# Reading an antibody interface, substitution by substitution

The target is the D-alanyl carrier protein from Bacillales.

Target sequence, whose residues carry no prefix: MEFNEKVLDLLAEVTETEEVKDDLNLNLFDEGLLDSMGTVQLLMEVESTLDITVPVSEFDRETWATPAMIIERLKEFE

Starting antibody Fv, with heavy (H:) and light (L:) chains each numbered sequentially: VH: QVQLQESGPGLVKPSQTLSLTCSFSGFSLNAYGIAIGWIRQPSGKGLEWLAHIDGEDETDYNPSLKSRLTISKDTSKNQVSLKITSVTAADTAVYFCARELKVFKIVDSWGQGTLVTVSS VL: DIQMTQSTSSLSASVGDRVTITCRASQSIDDDLNWYQQKPGKAVKLLIYWASRLQSGVPSRFSGSGSGTDYTLTISSLQQEDFATYFCQQGYSLPWTFGQGTKLEIK

Co-folded model of the target and the binder:
Amino acid sequence: MEFNEKVLDLLAEVTETEEVKDDLNLNLFDEGLLDSMGTVQLLMEVESTLDITVPVSEFDRETWATPAMIIERLKEFE
Amino acid sequence: QVQLQESGPGLVKPSQTLSLTCSFSGFSLNAYGIAIGWIRQPSGKGLEWLAHIDGEDETDYNPSLKSRLTISKDTSKNQVSLKITSVTAADTAVYFCARELKVFKIVDSWGQGTLVTVSS
Amino acid sequence: DIQMTQSTSSLSASVGDRVTITCRASQSIDDDLNWYQQKPGKAVKLLIYWASRLQSGVPSRFSGSGSGTDYTLTISSLQQEDFATYFCQQGYSLPWTFGQGTKLEIK
């Protein structure tokens, strides 16, 4: 739970909305909340804050699209 | 304000090595998933992607030209260089450097381009 | 390499027209399709990414559509400043490849 809360805090910061904490199935790309530079910022902050390095090749728009998906994907690289 | 600017020799003789430099500002090449790439356009023709390099020195080259291409960076100067050996008239083109965002697989900012002519 | 084909090399249209430019990939590229605008002596500008997403700062008259191998750029009401050459590019696999371009001439 603490890990999930940290990821949601980072998402809220990058997307500039707390909605990501309330709706874990919100598609961040479709809603325009996360764009190319926002995704770069998120993954940089994930590395600096959580010590997780995501290989660039592992990112894709289908499985990194919602807060729930992002949490699950980040756990794979923990 | 992302900026990229190419510099090159203008004119190169056949069989020589073409050297190009990209000077950039407004972003860090060490940021996650950012690369600098080179793309060229022969007169009246389409765009051809050549190579890119990221902050971790990961490089990729167009296989059709790989034996002649070397890309390198000088992070302290915010510069990326491209060398093309054994040039011919077919290497006459406008050369662009550009910022690539690898996570979205896009080229989001381009320099203005520099013309290189290969001629005797 | 994935070949990108723009079957039309040149188009003429008037201000206010709806213009459609097509692009075909030699294999499915999973919507990793980008559109660029090039004007003489200017830096190339990204218009559309992921087949249909509008880049920040690009006017809403530009739109993209398509899937699989067939993609389309549409300008809903052509403006004087839209005189340019338009390129598609696949980002699915390296080397990244571009269509040969469609030059839009405003009459």
């Amino acid at each position: 739970m603490e890990f999930n809360e940290k990821v949601l805090d980072l998402l809220a910061e990058v997307t500039e909305t707390e909605e990501v904490k309330d709706d874990l199935n919100l598609n961040l790309f479709d809603e325009g909340l996360l764009d190319s530079m926002g995704t770069v910022q998120l993954l940089m902050e994930v590395e600096s804050t959580l010590d997780i390095t995501v290989p660039v090749s592992e990112f894709d728009r289908e499985t990194w699209a919602t807060p729930a998906m992002i949490i699950e994907r980040l756990k794979e690289f923990e | 304000q992302v900026q990229l600017q190419e510099s090159g020799p203008g004119l190169v003789k056949p069989s020589q090595t073409l050297s190009l430099t990209c000077s950039f500002s407004g972003f860090s090449l060490n940021a996650y998933g950012i690369a600098i790439g080179w793309i060229r356009q022969p007169s009246g023709k389409g765009l051809e992607w050549l190579a890119h390099i990221d902050g971790e020195d990961e490089t990729d080259y167009n296989p059709s030209l790989k034996s002649r291409l070397t890309i390198s960076k000088d992070t302290s100067k915010n510069q990326v260089s491209l060398k093309i050996t054994s040039v011919t008239a077919a290497d006459t083109a406008v050369y662009f450097c550009a910022r690539e965002l690898k996570v979205f697989k896009i080229v989001d900012s381009w320099g203005q381009g520099t013309l290189v002519t290969v001629s005797s | 390499d994935i070949q990108m084909t723009q079957s039309t090399s040149s188009l003429s249209a008037s201000v206010g027209d709806r213009v459609t430019i097509t692009c075909r990939a030699s294999q499915s590229i999973d919507d990793d399709l980008n559109w660029y605008q090039q004007k003489p002596g200017k830096a190339v500008k990204l218009l559309i990414y992921w087949a249909s997403r509008l880049q920040s700062g690009v006017p809403s008259r530009f739109s993209g559509s398509g899937s699989g191998t067939d993609y389309t750029l549409t300008i809903s009401s052509l403006q004087q400043e839209d005189f340019a050459t338009y390129f598609c590019q696949q980002g699915y696999s390296l080397p990244w490849t571009f269509g040969q371009g469609t030059k839009l001439e405003i009459k």

Nothing here is measured in a laboratory: every structure and every effect is a computer prediction.

## 1. H:Phe104 to Leu

What happens when we change H:Phe104 to Leu, in CDR-H3? The substitution is predicted to diminish binding sharply relative to the template, our best design so far and here the starting Fv.

The phenyl ring lies against Phe29, Asp35, Ser36, Thr39 and Phe59, whereas the mutant cannot be placed reliably on the target. Leucine is hydrophobic too, but probably lacks the broad, flat face that suits these aromatic neighbors.

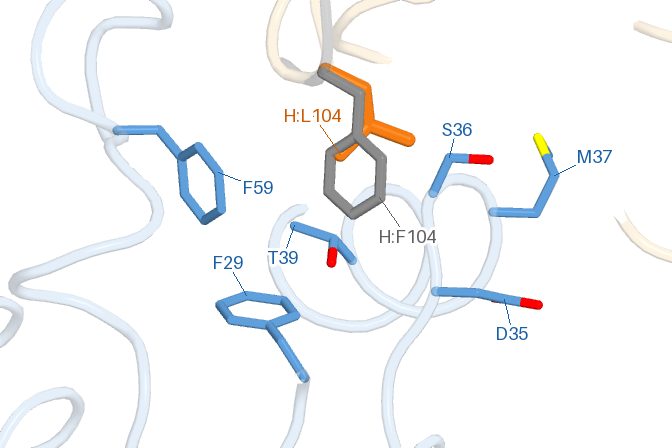
H:Phe104 to Leu is overlaid on the template's pose, with the old side chain gray, the new one orange, and target residues including Phe29, Thr39 and Phe59 blue. Only one of the repeated predictions is pictured each time, with dashes for its possible hydrogen bonds; only those that persist from model to model count as bonds in the text.

## 2. Combined substitutions in CDR-H3

What if we combine H:Arg99 to Met, H:Lys102 to Val, H:Val103 to Tyr and H:Ile106 to Thr? The predicted effect is neutral, and the template stays.

H:Tyr103 keeps valine's contact with Phe59, adds Leu43 and Val56, and hydrogen-bonds to the Val54 backbone. H:Val102 settles against Val56. Meanwhile, H:Met99 only grazes Met37, H:Thr106 loses a faint touch on Ser36, and H:Tyr32 gives up Val56 while gaining Thr53. Gains and losses may cancel.

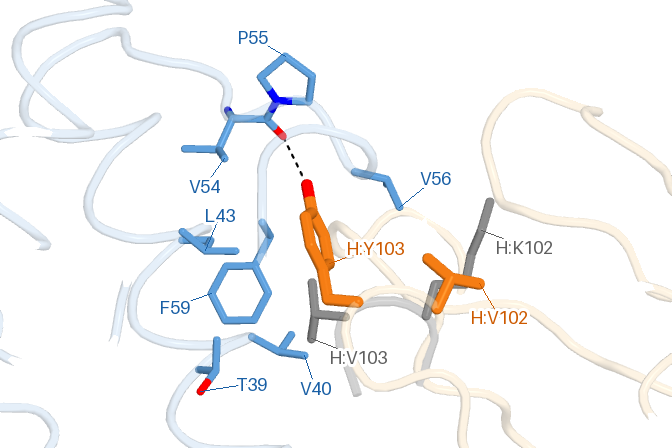
H:Val103 to Tyr and H:Lys102 to Val appear with Leu43, Val54, Val56 and Phe59.

## 3. H:Phe104 to His

How does a different ring fare, with H:Phe104 to His? It is computed to be strongly unfavorable.

No trustworthy bound arrangement emerges. Histidine is flat but smaller and more polar than phenylalanine. Taken with the leucine mutant, this suggests that the surface around Phe29 and Phe59 prefers a side chain both aromatic and nonpolar.

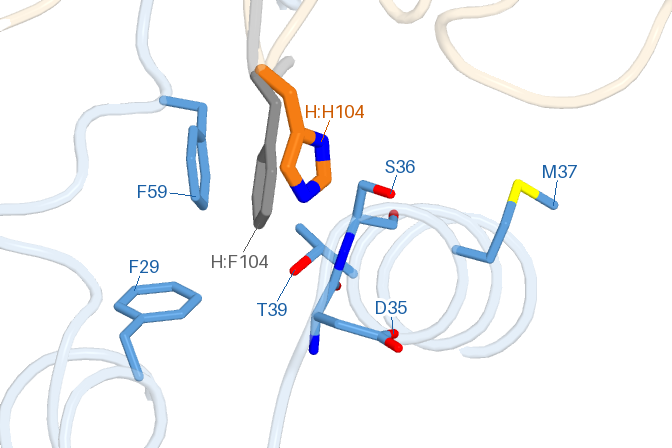
H:Phe104 to His is overlaid on the template's pose beside Phe29, Ser36, Thr39 and Phe59.

## 4. L:Trp50 to Asp

In CDR-L2, what would you expect from L:Trp50 to Asp? This substitution is predicted to impair binding severely.

The tryptophan rests against Phe29 and Arg61. Aspartate could in principle pair with the arginine, yet the mutant's position on the target is uncertain. A small carboxylate probably cannot replace an indole, whose face suits both aromatic and positively charged partners.

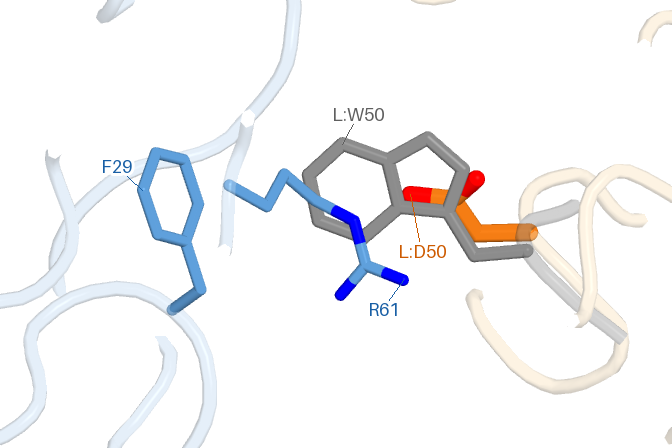
L:Trp50 to Asp is shown with Phe29 and Arg61.

## 5. H:Tyr32 to Pro

What about H:Tyr32 to Pro, in CDR-H1? It is predicted to boost binding greatly, and this mutant becomes the template.

Tyrosine contacts Leu43, Val54 and Val56 and hydrogen-bonds to the backbones of those valines. Proline gives up these bonds and sits against the helical residues Val40, Leu43 and Met44, while H:Val103 gains Thr39. With the rest of this loop as it is, a compact, rigid ring may fit the hydrophobic helix face more snugly.

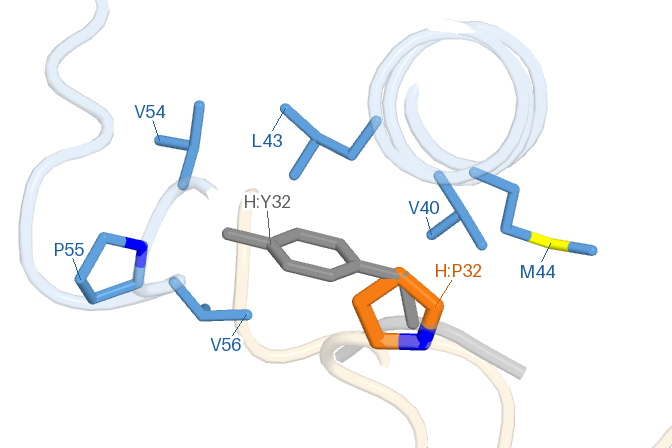
H:Tyr32 to Pro is shown with Val40, Leu43, Met44, Val54 and Val56.

## 6. L:Tyr49 to Arg

What does the framework substitution L:Tyr49 to Arg do? The predicted effect is strongly negative.

The tyrosine only brushes Asp35, and with arginine the complex is too uncertain to interpret. So faint a contact does not explain so large a loss, though the ring may help position its neighbor L:Trp50.

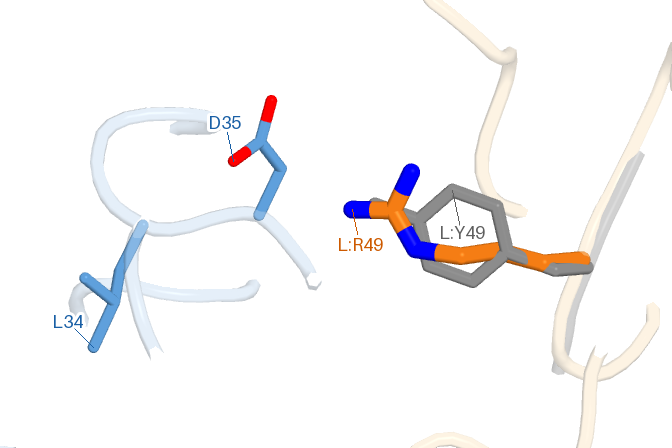
L:Tyr49 to Arg is overlaid on the template's pose near Leu34 and Asp35.

## 7. L:Ser52 to Asp

Back in CDR-L2, which way does L:Ser52 to Asp go? It is predicted to improve binding, so L:Asp52 joins H:Pro32 in the template.

Neither serine nor aspartate makes a consistent contact with the target here, so the contacts leave the gain unexplained. Longer-range attraction to Arg61 is one possibility.

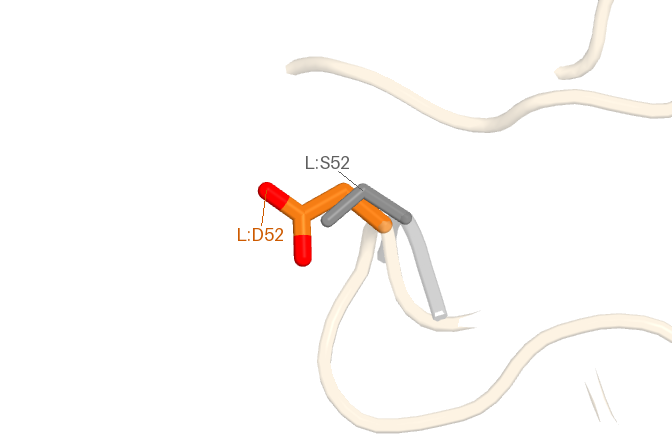
L:Ser52 to Asp is shown with no target residue close enough to draw.

## 8. H:Pro32 to Tyr

With L:Asp52 in place, what comes of changing H:Pro32 to Tyr? The reversal is computed to be highly unfavorable, and proline stays.

Tyrosine keeps Leu43 and Met44, loses Val40, and reaches Val54 and Val56, with hydrogen bonds to the backbone of Val54, Pro55 and Val56. A richer set of contacts need not mean a better design. Loop shape may count for more here.

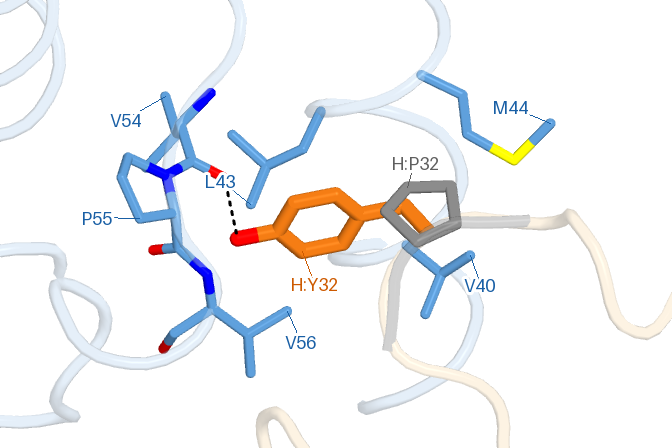
H:Pro32 to Tyr appears with Val40, Leu43, Met44 and the stretch from Val54 to Val56.

## 9. L:Asp31 to Phe

Suppose we change L:Asp31 to Phe, in CDR-L1: what follows? This is predicted to diminish binding substantially.

The hydrogen bond between L:Asp31 and Arg61, which involves backbone, gives way to a glancing touch. L:Asp32 also loses its salt bridge to Arg61, although L:Asp52 gains one and L:Trp50 gains a backbone hydrogen bond there. H:Val103 trades Thr39 for Val56. The new interactions apparently do not make up for loosening CDR-L1's hold on the arginine.

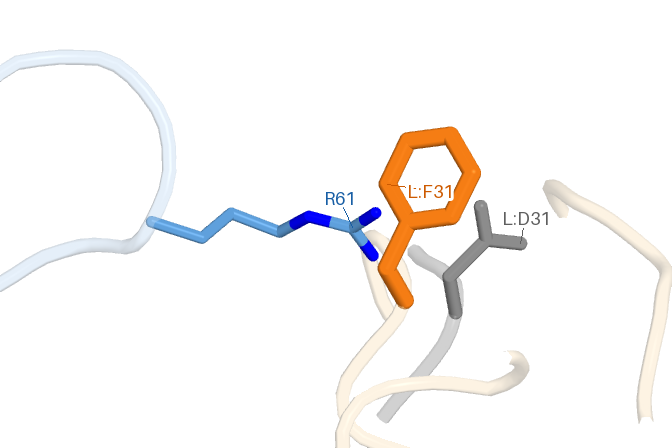
L:Asp31 to Phe is shown beside Arg61.

## 10. Substitutions in CDR-H1, CDR-H3 and CDR-L2

How do H:Gly33 to Trp, H:Leu101 to Tyr, H:Val103 to Tyr and L:Arg53 to His fare together? Their predicted effect is negative and large, so none is kept.

In the template, H:Gly33 skims Val56, H:Leu101 meets Ser36 and Met37, H:Val103 meets Thr39 and Phe59, and L:Arg53 forms a salt bridge with the target's Asp30. The mutant yields no dependable complex. Crowding or the lost charge could be responsible, but no substitution can be singled out.

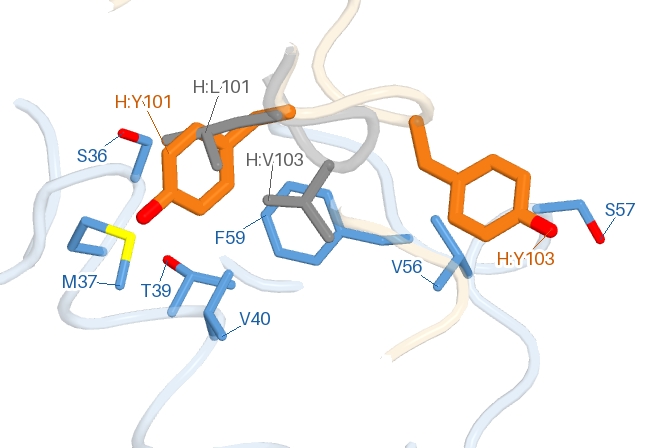
H:Val103 to Tyr and H:Leu101 to Tyr are overlaid on the template's pose near Ser36, Met37, Thr39 and Phe59.

## 11. H:Asp108 to Ser

At the base of CDR-H3, what is the effect of H:Asp108 to Ser? It is predicted to impair binding greatly.

Aspartate makes only marginal contact with Met37, and serine has no lasting contact at all. That difference hardly accounts for the result. Aspartate at this point in an antibody often helps shape CDR-H3, so the effect may be indirect.

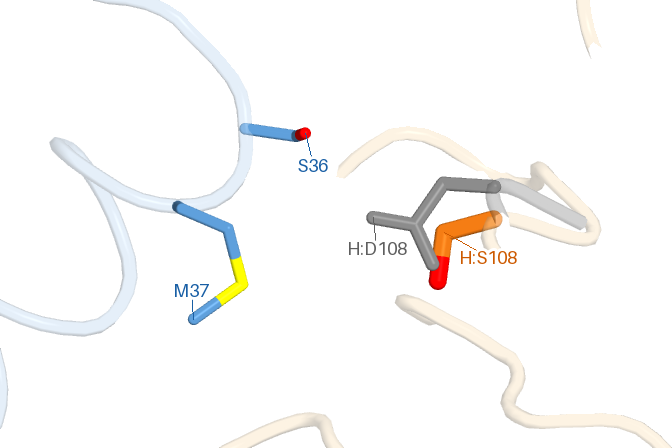
H:Asp108 to Ser is shown with Ser36 and Met37.

## 12. H:Val103 to Leu

What does one extra carbon do, with H:Val103 to Leu in CDR-H3? The substitution is computed to be favorable and enters the template.

Leucine retains valine's contacts with Thr39 and Phe59 and extends to Val40, Leu43 and Val56. Its longer nonpolar side chain probably fills more of the hydrophobic space among these residues.

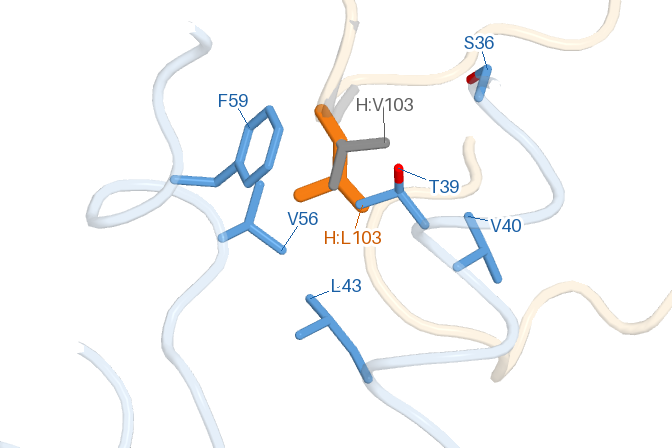
H:Val103 to Leu appears among Thr39, Val40, Leu43, Val56 and Phe59.

## 13. H:Pro32 to Tyr alongside H:Leu103

Now that H:Leu103 is present, how does H:Pro32 to Tyr fare? It is again predicted to diminish binding sharply.

Tyrosine preserves proline's contacts with Leu43 and Met44, adds Val54 and Val56, and hydrogen-bonds to the Val54 backbone. Elsewhere, L:Arg53 comes to rest on Phe29, but H:Ile34 leaves Met37. With these loop neighbors, accommodating tyrosine may cost more than its contacts return.

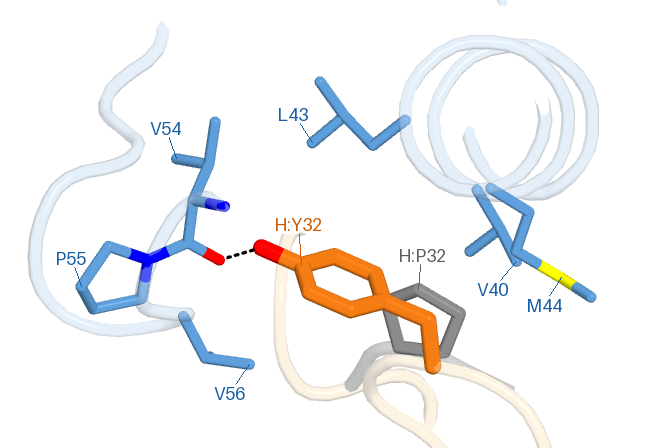
H:Pro32 to Tyr is drawn with Leu43, Met44, Val54 and Val56.

## 14. H:Leu101 to Tyr

What does H:Leu101 to Tyr, in CDR-H3, do on its own? It is computed to be very unfavorable.

Leucine lies against Met37, and tyrosine spreads across Ser36, Met37 and Val40. Although H:Pro32 regains Val40, H:Ile34 loses Met37 and H:Leu103 loses Thr39 and Val40. The larger ring seems to win its contacts by displacing its neighbors.

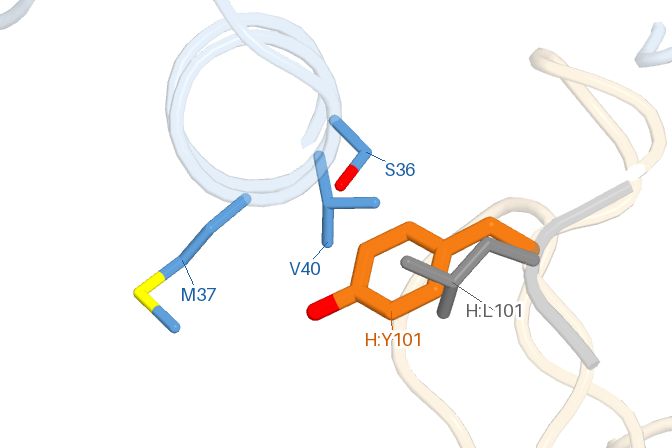
H:Leu101 to Tyr is shown with Ser36, Met37 and Val40.

## 15. Substitutions across both chains

What happens when H:Ile34 to Met, H:Arg99 to Tyr, L:Asp30 to Lys and L:Trp50 to Ile arrive together? The set is predicted to impair binding severely, leaving the template unchanged.

Beforehand, Met37 is met firmly by H:Ile34 and lightly by H:Arg99, L:Asp30 grazes Arg61, and L:Trp50 lies against Phe29 and Arg61. Afterward, no binding geometry can be trusted. Losing the indole is a plausible cause, as is placing lysine near Arg61, but this mutant cannot separate the effects.

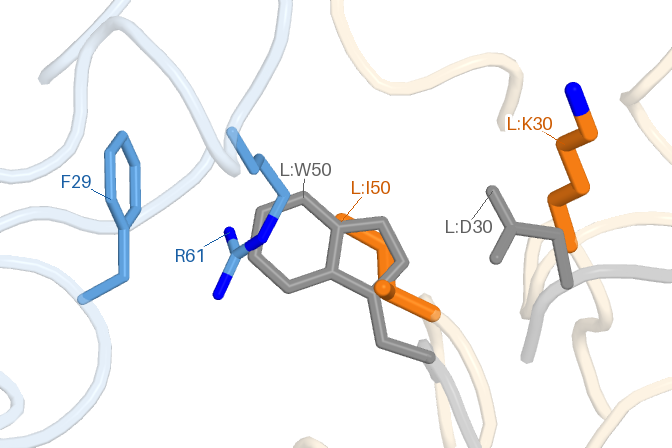
L:Trp50 to Ile and L:Asp30 to Lys appear with Phe29 and Arg61.

## 16. Substitutions in CDR-H1 and CDR-L2

What would you predict for H:Ala31 to Thr, H:Pro32 to Tyr, H:Gly33 to Leu and L:Arg53 to Ile combined? The predicted effect is positive, and all four enter the template.

H:Thr31 firms up alanine's faint contact with Met44. H:Tyr32 leaves proline's partners, Leu43 and Met44, for Thr53, Val54 and Val56, hydrogen-bonding to the Val54 backbone. H:Leu33 covers Val40 and Leu43, whereas glycine merely skimmed Val56. L:Ile53 leans on Arg61, giving up arginine's salt bridge to the target's Asp30 and its hydrogen bond to the Phe29 backbone.

Elsewhere, H:Ile34 moves from Met37 to Val40, H:Lys102 gains Val56, H:Leu103 loses Thr39 and Val40, and H:Glu56 approaches the like-charged Glu47. Tyrosine may be acceptable now because H:Leu33 takes over the helix face, but the gain belongs to the whole set.

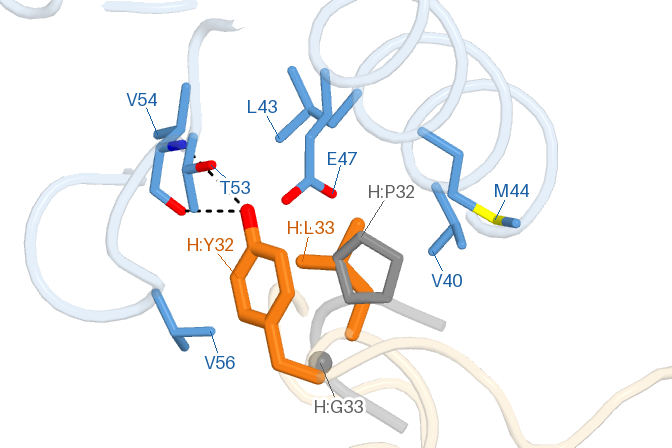
H:Pro32 to Tyr and H:Gly33 to Leu are shown with Val40, Leu43, Met44, Thr53, Val54 and Val56.

## What does this target want from a binder?

Mutant 16 is the best design overall, with a confidently modelled interface and predicted binding far better than the start's. It differs from the start by H:Ala31 to Thr, H:Gly33 to Leu, H:Val103 to Leu, L:Ser52 to Asp and L:Arg53 to Ile.

Final sequence: VH: QVQLQESGPGLVKPSQTLSLTCSFSGFSLNTYLIAIGWIRQPSGKGLEWLAHIDGEDETDYNPSLKSRLTISKDTSKNQVSLKITSVTAADTAVYFCARELKLFKIVDSWGQGTLVTVSS VL: DIQMTQSTSSLSASVGDRVTITCRASQSIDDDLNWYQQKPGKAVKLLIYWADILQSGVPSRFSGSGSGTDYTLTISSLQQEDFATYFCQQGYSLPWTFGQGTKLEIK

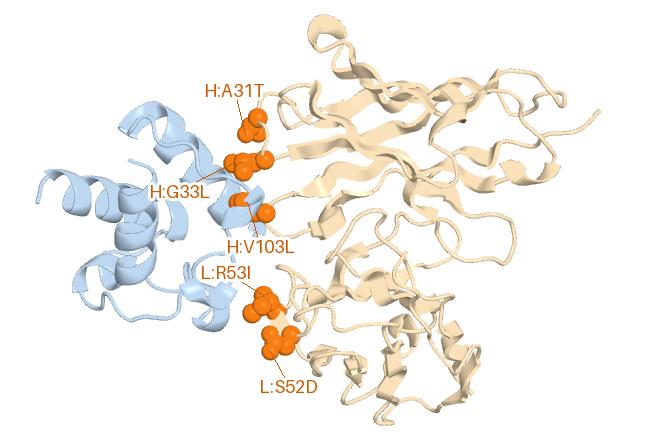
The whole final complex is shown with the target pale blue, the binder pale orange, and side chains that differ from the start as orange spheres.

The predictions favor large aromatic side chains around Phe29 and Phe59, supplied by H:Phe104 and L:Trp50. Beside them, they favor medium aliphatic ones: H:Leu101 over Ser36, Met37 and Val40, and H:Leu103 among Leu43, Val56 and Phe59.

They also favor covering the helix face of Val40, Leu43 and Met44 from CDR-H1, either with H:Pro32 or with H:Thr31 and H:Leu33 flanking H:Tyr32. Near Arg61 they favor acidic residues, namely L:Asp31 and L:Asp52, the latter forming a salt bridge with it in the final model.

They disfavor smaller or more polar replacements for H:Phe104 and L:Trp50, a bulky ring in place of H:Leu101, and exchanging H:Pro32 for tyrosine on its own. They also favor keeping L:Tyr49 and H:Asp108, whose replacement is computed to be costly even when their contact with the target is slight.